The target is a thioredoxin-like protein from Agaricomycotina.

Target sequence: MPMSVYRSEKDGAWESIERRFEGMPLIVFSKTYCPYSRRAKALLASYNLSPAATIVEVDLRDDGDLIKHILTRLTGRGTFPNAILNGVSIGGSDDLHSLHAQGRLQEIIENAGIHTDGG

Starting antibody Fv, with each chain numbered sequentially: VH: EVQLVESGGGLVQPGGSLRLSCVASGFTFSSHEMNWVRQAPGKGLEWLSYIYYIGKVGYYADSVKGRFTISRDNAKNSMYLQMNSLRAEDTAVYYCVRADTFDVDGRTNVALDSWGQGTLVTVSS VL: DIVMTQSPLSLPVTPGEPASISCRSSQSLLHQGNNFLDWYLQKPGQSPQLLIYLASNRFSGVPDRFSGSGSGTDFTLKISRVEAEDVGVYYCMQQGDLSTFGQGTRLEIK

A model of the two together, with the target as the first chain:
Amino acid sequence: MPMSVYRSEKDGAWESIERRFEGMPLIVFSKTYCPYSRRAKALLASYNLSPAATIVEVDLRDDGDLIKHILTRLTGRGTFPNAILNGVSIGGSDDLHSLHAQGRLQEIIENAGIHTDGG
Amino acid sequence: EVQLVESGGGLVQPGGSLRLSCVASGFTFSSHEMNWVRQAPGKGLEWLSYIYYIGKVGYYADSVKGRFTISRDNAKNSMYLQMNSLRAEDTAVYYCVRADTFDVDGRTNVALDSWGQGTLVTVSS
Amino acid sequence: DIVMTQSPLSLPVTPGEPASISCRSSQSLLHQGNNFLDWYLQKPGQSPQLLIYLASNRFSGVPDRFSGSGSGTDFTLKISRVEAEDVGVYYCMQQGDLSTFGQGTRLEIK
């Protein structure tokens, strides 16, 4: 499902997240000082993804609260990290680590067209 | 019994390089994040680096970023610290430290639960 | 970088009396209900050992006279009745943005 972002900052207006991040199959919405965000990014990086995940550090952006609002509406998740694979949330840190422990995370990522380093 | 044994410490000149090793036993090494922490003689503890339990993802304190490289070889139950461009202020005991996981309120968290005995690095002319 | 400040730096205590050590961070360590602050003890001639994780959780084998409290930027380690074996240097450590130790509090028996 595509995500939307409102376009105009002056009116608090919307800009499509999908348009802003078009062509980025895996996006991790993150906070730089969040230990859970750090662990999620570390897990995904350990797969040596090609293309690499796009990291959006929402705490470093002026529109971070808007991004949080949009992600909450589109995915049902209002916390970070939030990993978005082809427009669909695959969860936060605990979700990703659970998928990894089940041996399913690599398969999910590869089925989305992203090459991983087979371990 | 968890054991962490550091080695590779010694005397080195400023600008030199040194490689520290830590050999782990008594637990599943590949399931644990590993850390380096140092303590200059008579001083407090300084966290330096950790490496995630899968792959090659390492993190560094600003004081060593660009000069030190953490790595691990899970097949050998070993962690390493490559130290380049050494300075006098790098003189310290270097500890190998294991992080273990703890479930708190349904969330997985980590803490530094096991420490080696340390290896001394002296950087002096 | 998050700066961790401990007080006092030196703490002489009479055996059997309580002790309290303060740790303050330059930024909040509270994330989604958890405070990313741990406490360690380094006894004389030994490597450090974990006492408290996530501000208030006692590590296995740590006596119940040790307790941690606080939230956000202000944290406290308390020892309800100091014993001779408690001598050493106490460190807090933040895990919010990588890791940083406080400068340490030396607890001594007077």
């Amino acid at each position: 499902m595509p995500m939307s972002v409102y376009r105009s900052e002056k009116d608090g207006a919307w800009e499509s997240i999908e348009r802003r991040f078009e062509g980025m199959p895996l996006i991790v919405f993150s906070k730089t000082y969040c230990p859970y965000s750090r662990r999620a990014k570390a897990l995904l990086a350990s797969y040596n993804l090609s293309p690499a995940a796009t990291i959006v550090e929402v705490d470093l952006r002026d529109d971070g609260d808007l991004i949080k609002h949009i992600l909450t509406r589109l995915t049902g998740r209002g916390t970070f990290p939030n990993a978005i694979l082809n427009g669909v949330s695959i969860g936060g840190s605990d979700d990703l680590h659970s998928l990894h422990a089940q041996g399913r995370l690599q398969e999910i990522i590869e089925n989305a067209g992203i090459h991983t380093d087979g371990g | 019994e968890v054991q962490l044994v550091e080695s590779g410490g010694g005397l080195v000149q400023p600008g030199g390089s040194l490689r520290l090793s830590c050999v782990a036993s008594g637990f599943t090494f590949s399931s644990h994040e590993m850390n380096w922490v140092r303590q200059a003689p008579g001083k407090g503890l300084e966290w330096l680096s950790y490496i995630y339990y899968i792959g090659k993802v390492g993190y560094y304190a600003d004081s060593v970023k660009g000069r030190f490289t953490i790595s691990r070889d899970n097949a050998k139950n070993s962690m390493y610290l490559q130290m380049n461009s050494l300075r006098a202020e790098d003189t310290a005991v270097y500890y190998c430290v294991r992080a273990d996981t703890f479930d708190v309120d349904g969330r997985t968290n980590v803490a530094l639960d096991s420490w080696g005995q340390g290896t001394l690095v002296t950087v002096s002319s | 970088d998050i700066v961790m400040t401990q007080s006092p730096l030196s703490l002489p205590v009479t055996p059997g009396e309580p002790a309290s050590i303060s740790c303050r961070s330059s930024q909040s360590l509270l994330h989604q209900g958890n405070n990313f602050l741990d406490w360690y003890l380094q006894k004389p001639g030994q490597s450090p050992q974990l006492l408290i994780y996530l501000a208030s959780n006692r590590f296995s084998g740590v006596p119940d006279r040790f307790s941690g409290s606080g939230s956000g930027t202000d944290f406290t380690l308390k020892i309800s009745r100091v014993e001779a074996e408690d001598v050493g240097v106490y460190y807090c450590m933040q895990q919010g943005d990588l890791s940083t130790f406080g400068q340490g509090t030396r607890l001594e028996i007077k």

All structures and effects described here come from structure prediction, and no binding was measured.

Problem. Light His31, in CDR-L1, hydrogen-bonds to the backbone of target Tyr33 and rests against target Tyr33 and Pro35. What happens with phenylalanine in place of His31?

Solution. Predicted affinity decreases sharply, and the starting design remains the parent, the best design so far. The model cannot place the mutant reliably. Phenylalanine keeps a flat ring but has no nitrogen for hydrogen bonding, which may explain the loss.

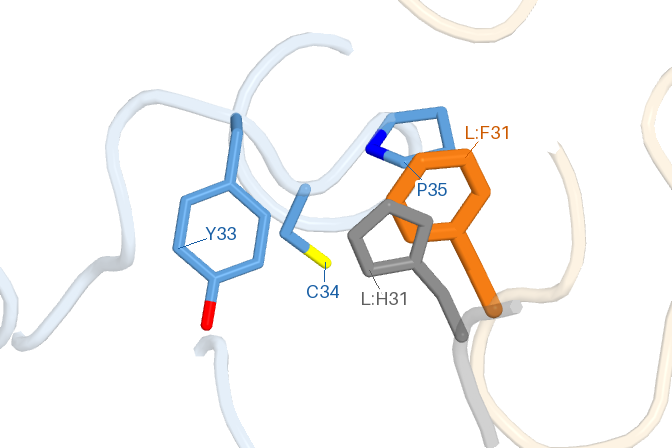
Phenylalanine in place of light His31 near target Tyr33, Cys34 and Pro35, with old side chains in gray, new ones in orange and target residues in blue. In every panel, a dashed line is a polar contact in that particular model; the text follows the consensus of the predictions, so the two can differ.

Problem. The backbone of light Gly96, in CDR-L3, hydrogen-bonds to target Arg38. How does aspartate in place of Gly96 fare?

Solution. It scores far below the parent and is dropped. No dependable pose emerges. Although an acid near an arginine looks attractive, the carboxylate may instead crowd the neighboring target backbone and lose its water without compensation.

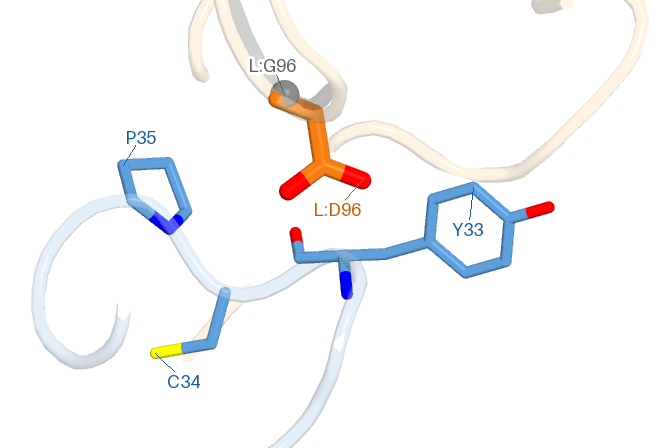
Aspartate in place of light Gly96, overlaid on the parent's pose, near target Tyr33, Cys34 and Pro35.

Problem. Heavy Tyr52, in CDR-H2, lies against target Ala42 and Leu43 and hydrogen-bonds to target His97. What does phenylalanine in place of Tyr52 do?

Solution. Predicted binding is greatly reduced, so tyrosine stays. The mutant's placement is uncertain, but since only the hydroxyl is removed, the bond to His97 is probably important.

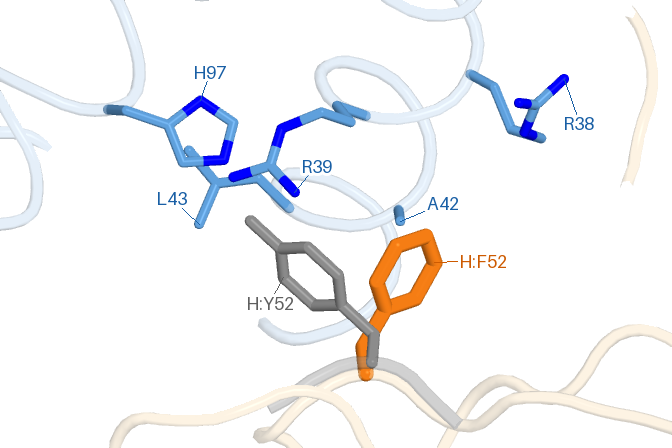
Phenylalanine in place of heavy Tyr52, overlaid on the parent's pose, near target Arg38, Arg39, Ala42, Leu43 and His97.

Problem. Light Gln95, in CDR-L3, reaches target Arg38 through a backbone hydrogen bond. What follows from tryptophan in place of Gln95?

Solution. The mutation is predicted to destabilize the complex severely and is discarded. The model settles on no clear arrangement. Tryptophan could in principle make the same backbone bond, so its bulk may be distorting the loop.

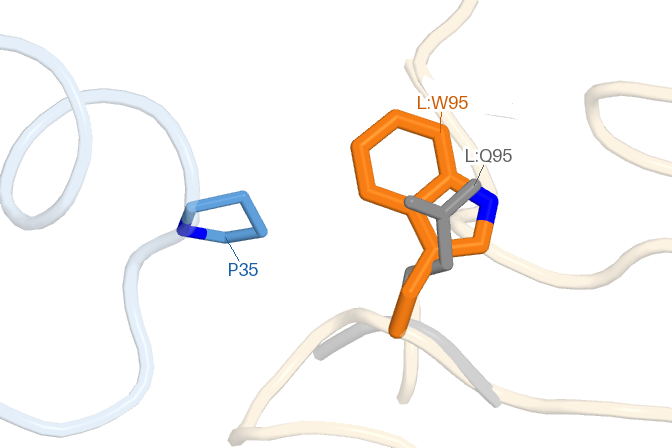
Tryptophan in place of light Gln95, overlaid on the parent's pose, near target Pro35.

Problem. Light Gly96 has only its backbone bond to target Arg38. What is the effect of serine in place of Gly96?

Solution. Predicted affinity increases, and this design becomes the parent. Ser96 keeps the Arg38 bond and adds one to the backbone of target Tyr33. Elsewhere, heavy Val57 loses contact with target Ala45, and heavy Tyr59 with target Ala42. A small, neutral hydroxyl seems to suit a spot that the larger, charged aspartate does not.

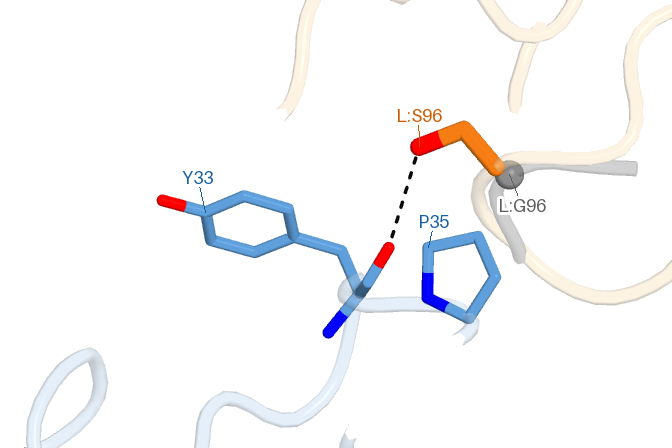
Serine in place of light Gly96 near target Tyr33 and Pro35.

Problem. In the current parent, heavy Thr108 of CDR-H3 hydrogen-bonds to target Asp94 through both backbone and side chain. How does histidine in place of Thr108 compare?

Solution. Predicted binding is much weaker, and threonine is retained. No trustworthy complex is obtained. Histidine can donate a hydrogen bond, but its ring probably cannot match the position of the short threonine hydroxyl.

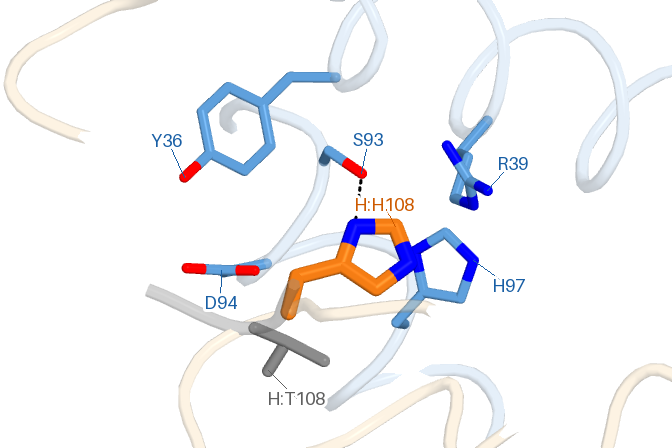
Histidine in place of heavy Thr108 near target Tyr36, Arg39, Ser93, Asp94 and His97.

Problem. Light Phe36, in CDR-L1, sits against Pro35 and Tyr36 of a target helix. What comes of glycine in place of Phe36?

Solution. The design scores far below the parent and is set aside. Its docking is unresolved. Removing the ring likely leaves a gap beside two target rings that offer good nonpolar contact, and glycine may also loosen the loop.

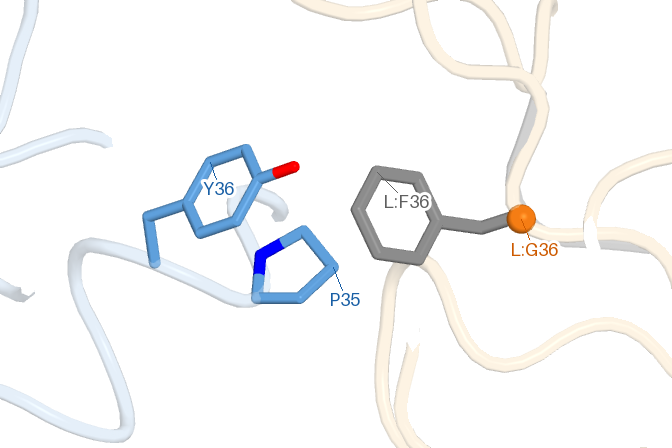
Glycine in place of light Phe36, overlaid on the parent's pose, near target Pro35 and Tyr36.

Problem. Heavy Tyr50, in CDR-H2, hydrogen-bonds to target Arg38. Light Gln32, in CDR-L1, touches target Tyr36 and Thr79 and hydrogen-bonds to the backbone of target Phe80. What happens with histidine in place of Tyr50 together with arginine in place of Gln32?

Solution. Predicted affinity decreases steeply, and neither mutation is kept. The model gives no reliable contacts. Histidine may fall short of Arg38, and arginine may be too long or wrongly charged for the Phe80 site, but their effects cannot be separated.

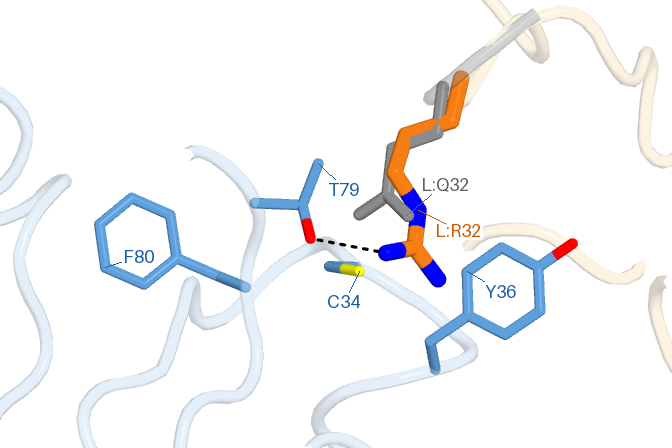
Arginine in place of light Gln32 near target Cys34, Tyr36, Thr79 and Phe80.

Problem. Heavy Tyr52 still spans target Ala42, Leu43 and His97. What does threonine in place of Tyr52 give?

Solution. The complex is predicted to be strongly destabilized, so the parent stands. The binding mode is left in doubt. Threonine has a hydroxyl but little reach, and taken with the phenylalanine result, this suggests that the site needs a hydroxyl held out on a ring.

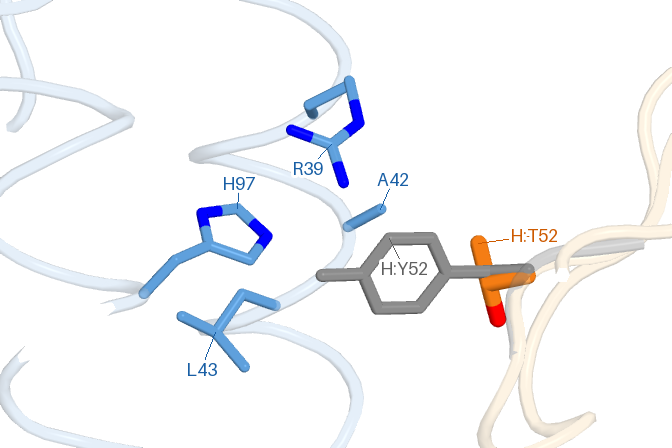
Threonine in place of heavy Tyr52, overlaid on the parent's pose, near target Arg39, Ala42, Leu43 and His97.

Problem. Light Asn34, in CDR-L1, hydrogen-bonds to target Tyr36, while light Ser96 bonds to target Arg38 and the target Tyr33 backbone. How does histidine in place of Asn34 fare when combined with arginine in place of Ser96?

Solution. Predicted binding is greatly reduced, and both mutations are dropped. No convincing pose is found. Each enlarges a small polar residue, and the new arginine may repel Arg38, though either change could be responsible.

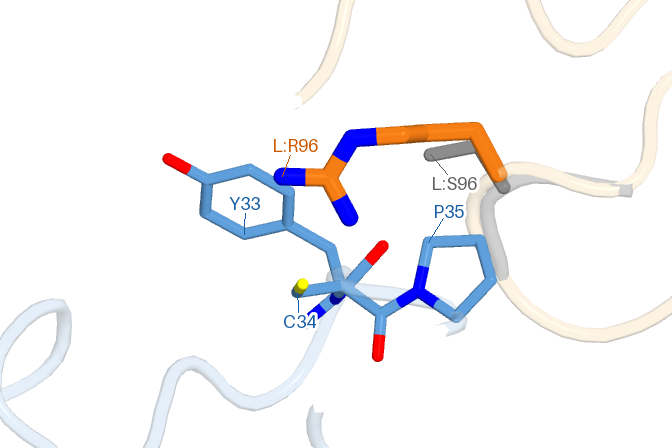
Arginine in place of light Ser96, overlaid on the parent's pose, near target Tyr33, Cys34 and Pro35.

Problem. Light Asp97, in CDR-L3, only grazes target Tyr33 and Arg38. What is the result of isoleucine in place of Asp97?

Solution. It scores far below the parent, so aspartate stays. The model cannot position this design with confidence, and such faint contacts do not explain the loss. Aspartate might support the loop's shape or offset the charge of Arg38.

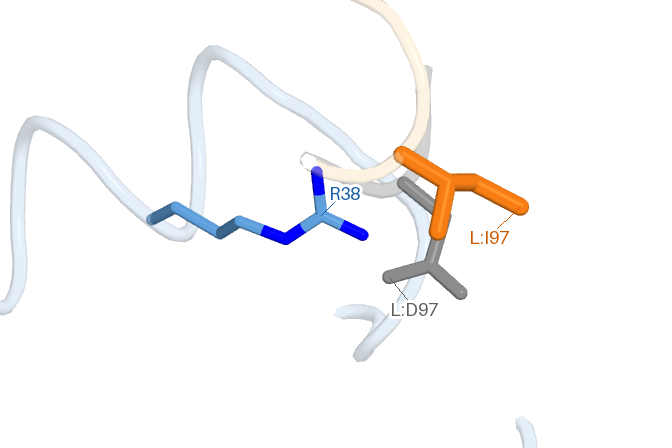
Isoleucine in place of light Asp97 near target Arg38.

Problem. Heavy Thr108 holds target Asp94 by its backbone and its hydroxyl. What does valine in place of Thr108 do?

Solution. Predicted affinity decreases heavily, and the parent is unchanged. The pose becomes unreliable. Valine has nearly the same shape, with a methyl for the hydroxyl, so this result and the histidine one point to a need for a compact hydrogen-bond donor.

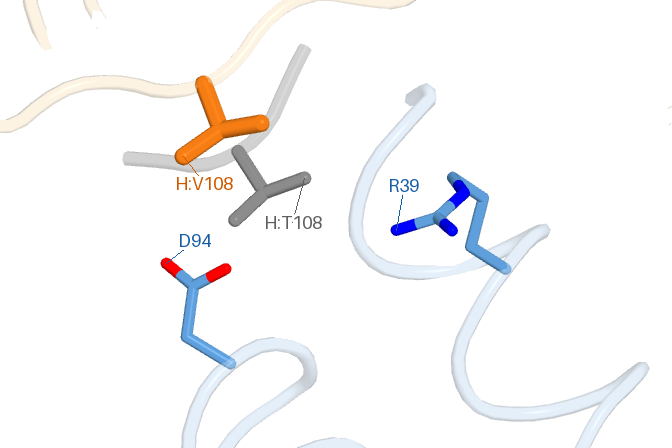
Valine in place of heavy Thr108, overlaid on the parent's pose, near target Arg39 and Asp94.

Problem. Light Gln32 contacts target Tyr36 and Thr79 and bonds to the target Phe80 backbone. How does aspartate in place of Gln32 compare?

Solution. Predicted binding is improved, and this design is the new parent. Asp32 gives up Tyr36 but keeps the Thr79 contact and the Phe80 bond. Heavy Arg107 trades a salt bridge with target Asp94 for a hydrogen bond to the Phe80 backbone. Heavy Val110 now touches target Arg39, while light His31 loses target Pro35. The shorter, negative side chain may help draw Arg107 toward this target loop.

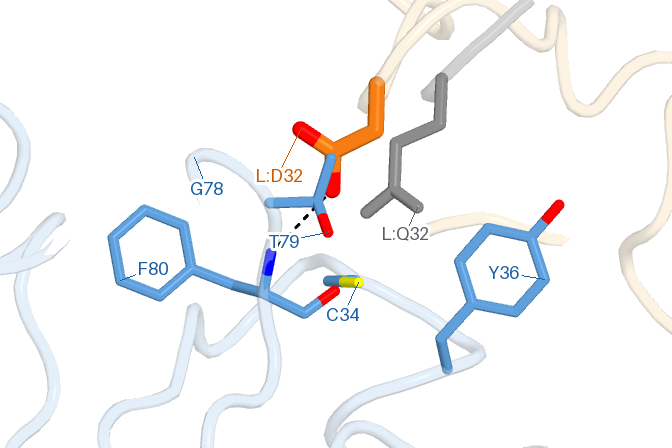
Aspartate in place of light Gln32 near target Cys34, Tyr36, Gly78, Thr79 and Phe80.

Problem. Light His31 now contacts only target Tyr33, lying against it and bonding to its backbone. What does phenylalanine in place of His31 do in this parent?

Solution. Predicted binding is again much weaker, and histidine is kept. The model offers no firm placement. The same loss in two backgrounds strengthens the inference that this ring needs its polar nitrogen.

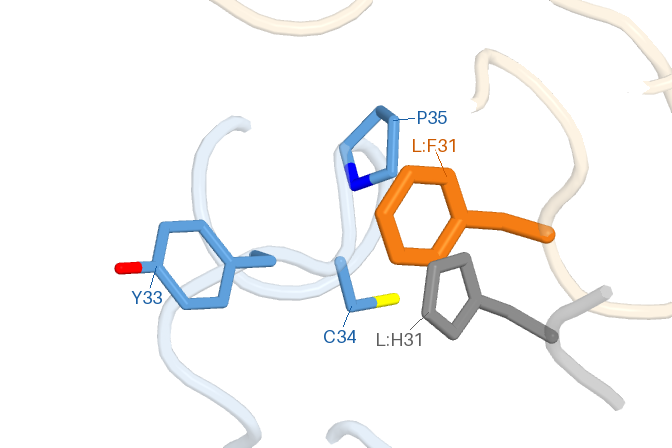
Phenylalanine in place of light His31 near target Tyr33, Cys34 and Pro35.

Problem. Heavy Lys56 and Gly58, both in CDR-H2, make no lasting contact with the target. What follows from asparagine in place of Lys56 together with alanine in place of Gly58?

Solution. Predicted affinity increases greatly, and both mutations pass into the new parent. Asn56 hydrogen-bonds to the backbone of target Ala42 and lies against target Ser46, while Ala58 makes no persistent contact. Heavy Ile54 loses target His100, and heavy Val110 loses target Arg39. The short amide plausibly fits this helix better than a flexible lysine, and alanine may stiffen the loop, but the gain belongs to the pair.

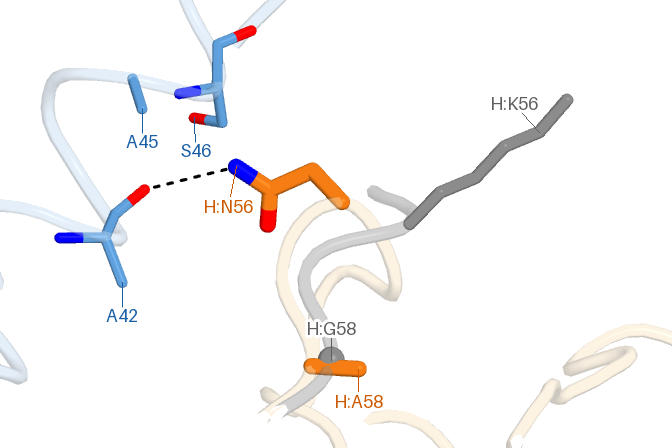
Asparagine in place of heavy Lys56 and alanine in place of heavy Gly58 near target Ala42, Ala45 and Ser46.

Problem. Heavy Asn109, in CDR-H3, both touches and hydrogen-bonds to target Tyr36. What happens with phenylalanine in place of Asn109?

Solution. The design scores far below the parent and is not kept. Its structure on the target is uncertain. Any ring stacking seems unable to make up for the missing hydrogen bond and added bulk.

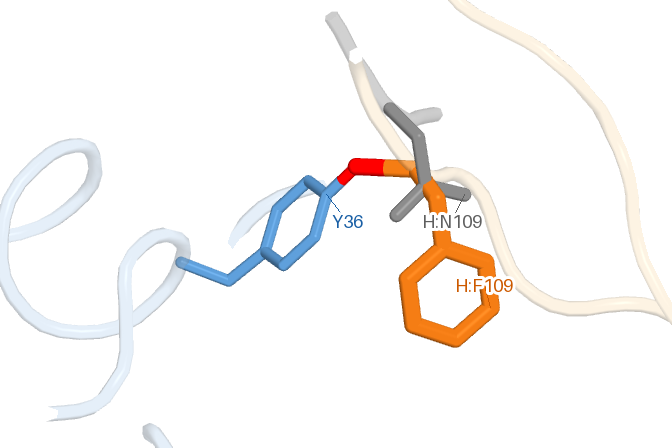
Phenylalanine in place of heavy Asn109 near target Tyr36.

The best design overall carries light Asp32 and Ser96 with heavy Asn56 and Ala58. It scores far above the starting design, and its interface is predicted with confidence.

Final sequence: VH: EVQLVESGGGLVQPGGSLRLSCVASGFTFSSHEMNWVRQAPGKGLEWLSYIYYIGNVAYYADSVKGRFTISRDNAKNSMYLQMNSLRAEDTAVYYCVRADTFDVDGRTNVALDSWGQGTLVTVSS VL: DIVMTQSPLSLPVTPGEPASISCRSSQSLLHDGNNFLDWYLQKPGQSPQLLIYLASNRFSGVPDRFSGSGSGTDFTLKISRVEAEDVGVYYCMQQSDLSTFGQGTRLEIK

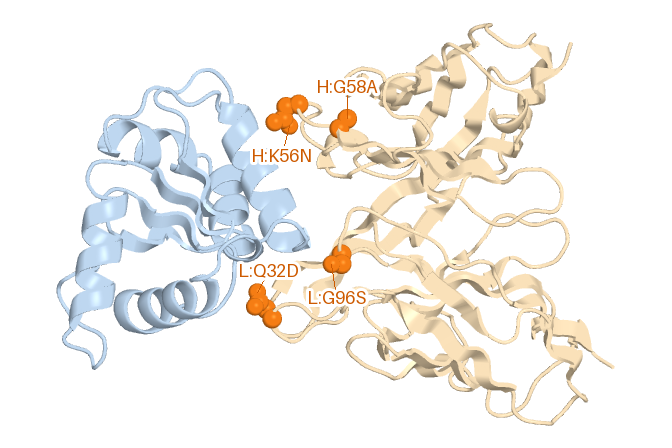
The whole final complex, with the target pale blue, the antibody pale orange and side chains that differ from the start as orange spheres.

For this target, the predictions favor polar side chains sized to reach particular partners, including the exposed backbone at Tyr33, Ala42 and Phe80. Around target Tyr33, Pro35 and Tyr36, they favor a polar ring at light 31, a small hydroxyl at light 96, an aromatic ring at light 36 and a short amide at heavy 109. Beside target Thr79 and Phe80, they prefer aspartate at light 32.

Target Asp94 is best served by the threonine hydroxyl at heavy 108, and target Ala42, Leu43 and His97 by the whole tyrosine at heavy 52. Asparagine at heavy 56, paired with alanine at heavy 58, is favored near target Ala42 and Ser46. Target Arg38 takes hydrogen bonds from heavy Tyr50 and the backbone of light 95 and 96. Heavy Glu33 forms a salt bridge with target Arg39, though no mutation tests it.

The predictions argue against replacing hydrogen-bonding groups with nonpolar ones, removing the ring of light Phe36, adding bulk at light 95 or heavy 108, and putting aspartate at light 96. They also favor keeping light Asp97, a reminder that a residue with little target contact is not necessarily free to change.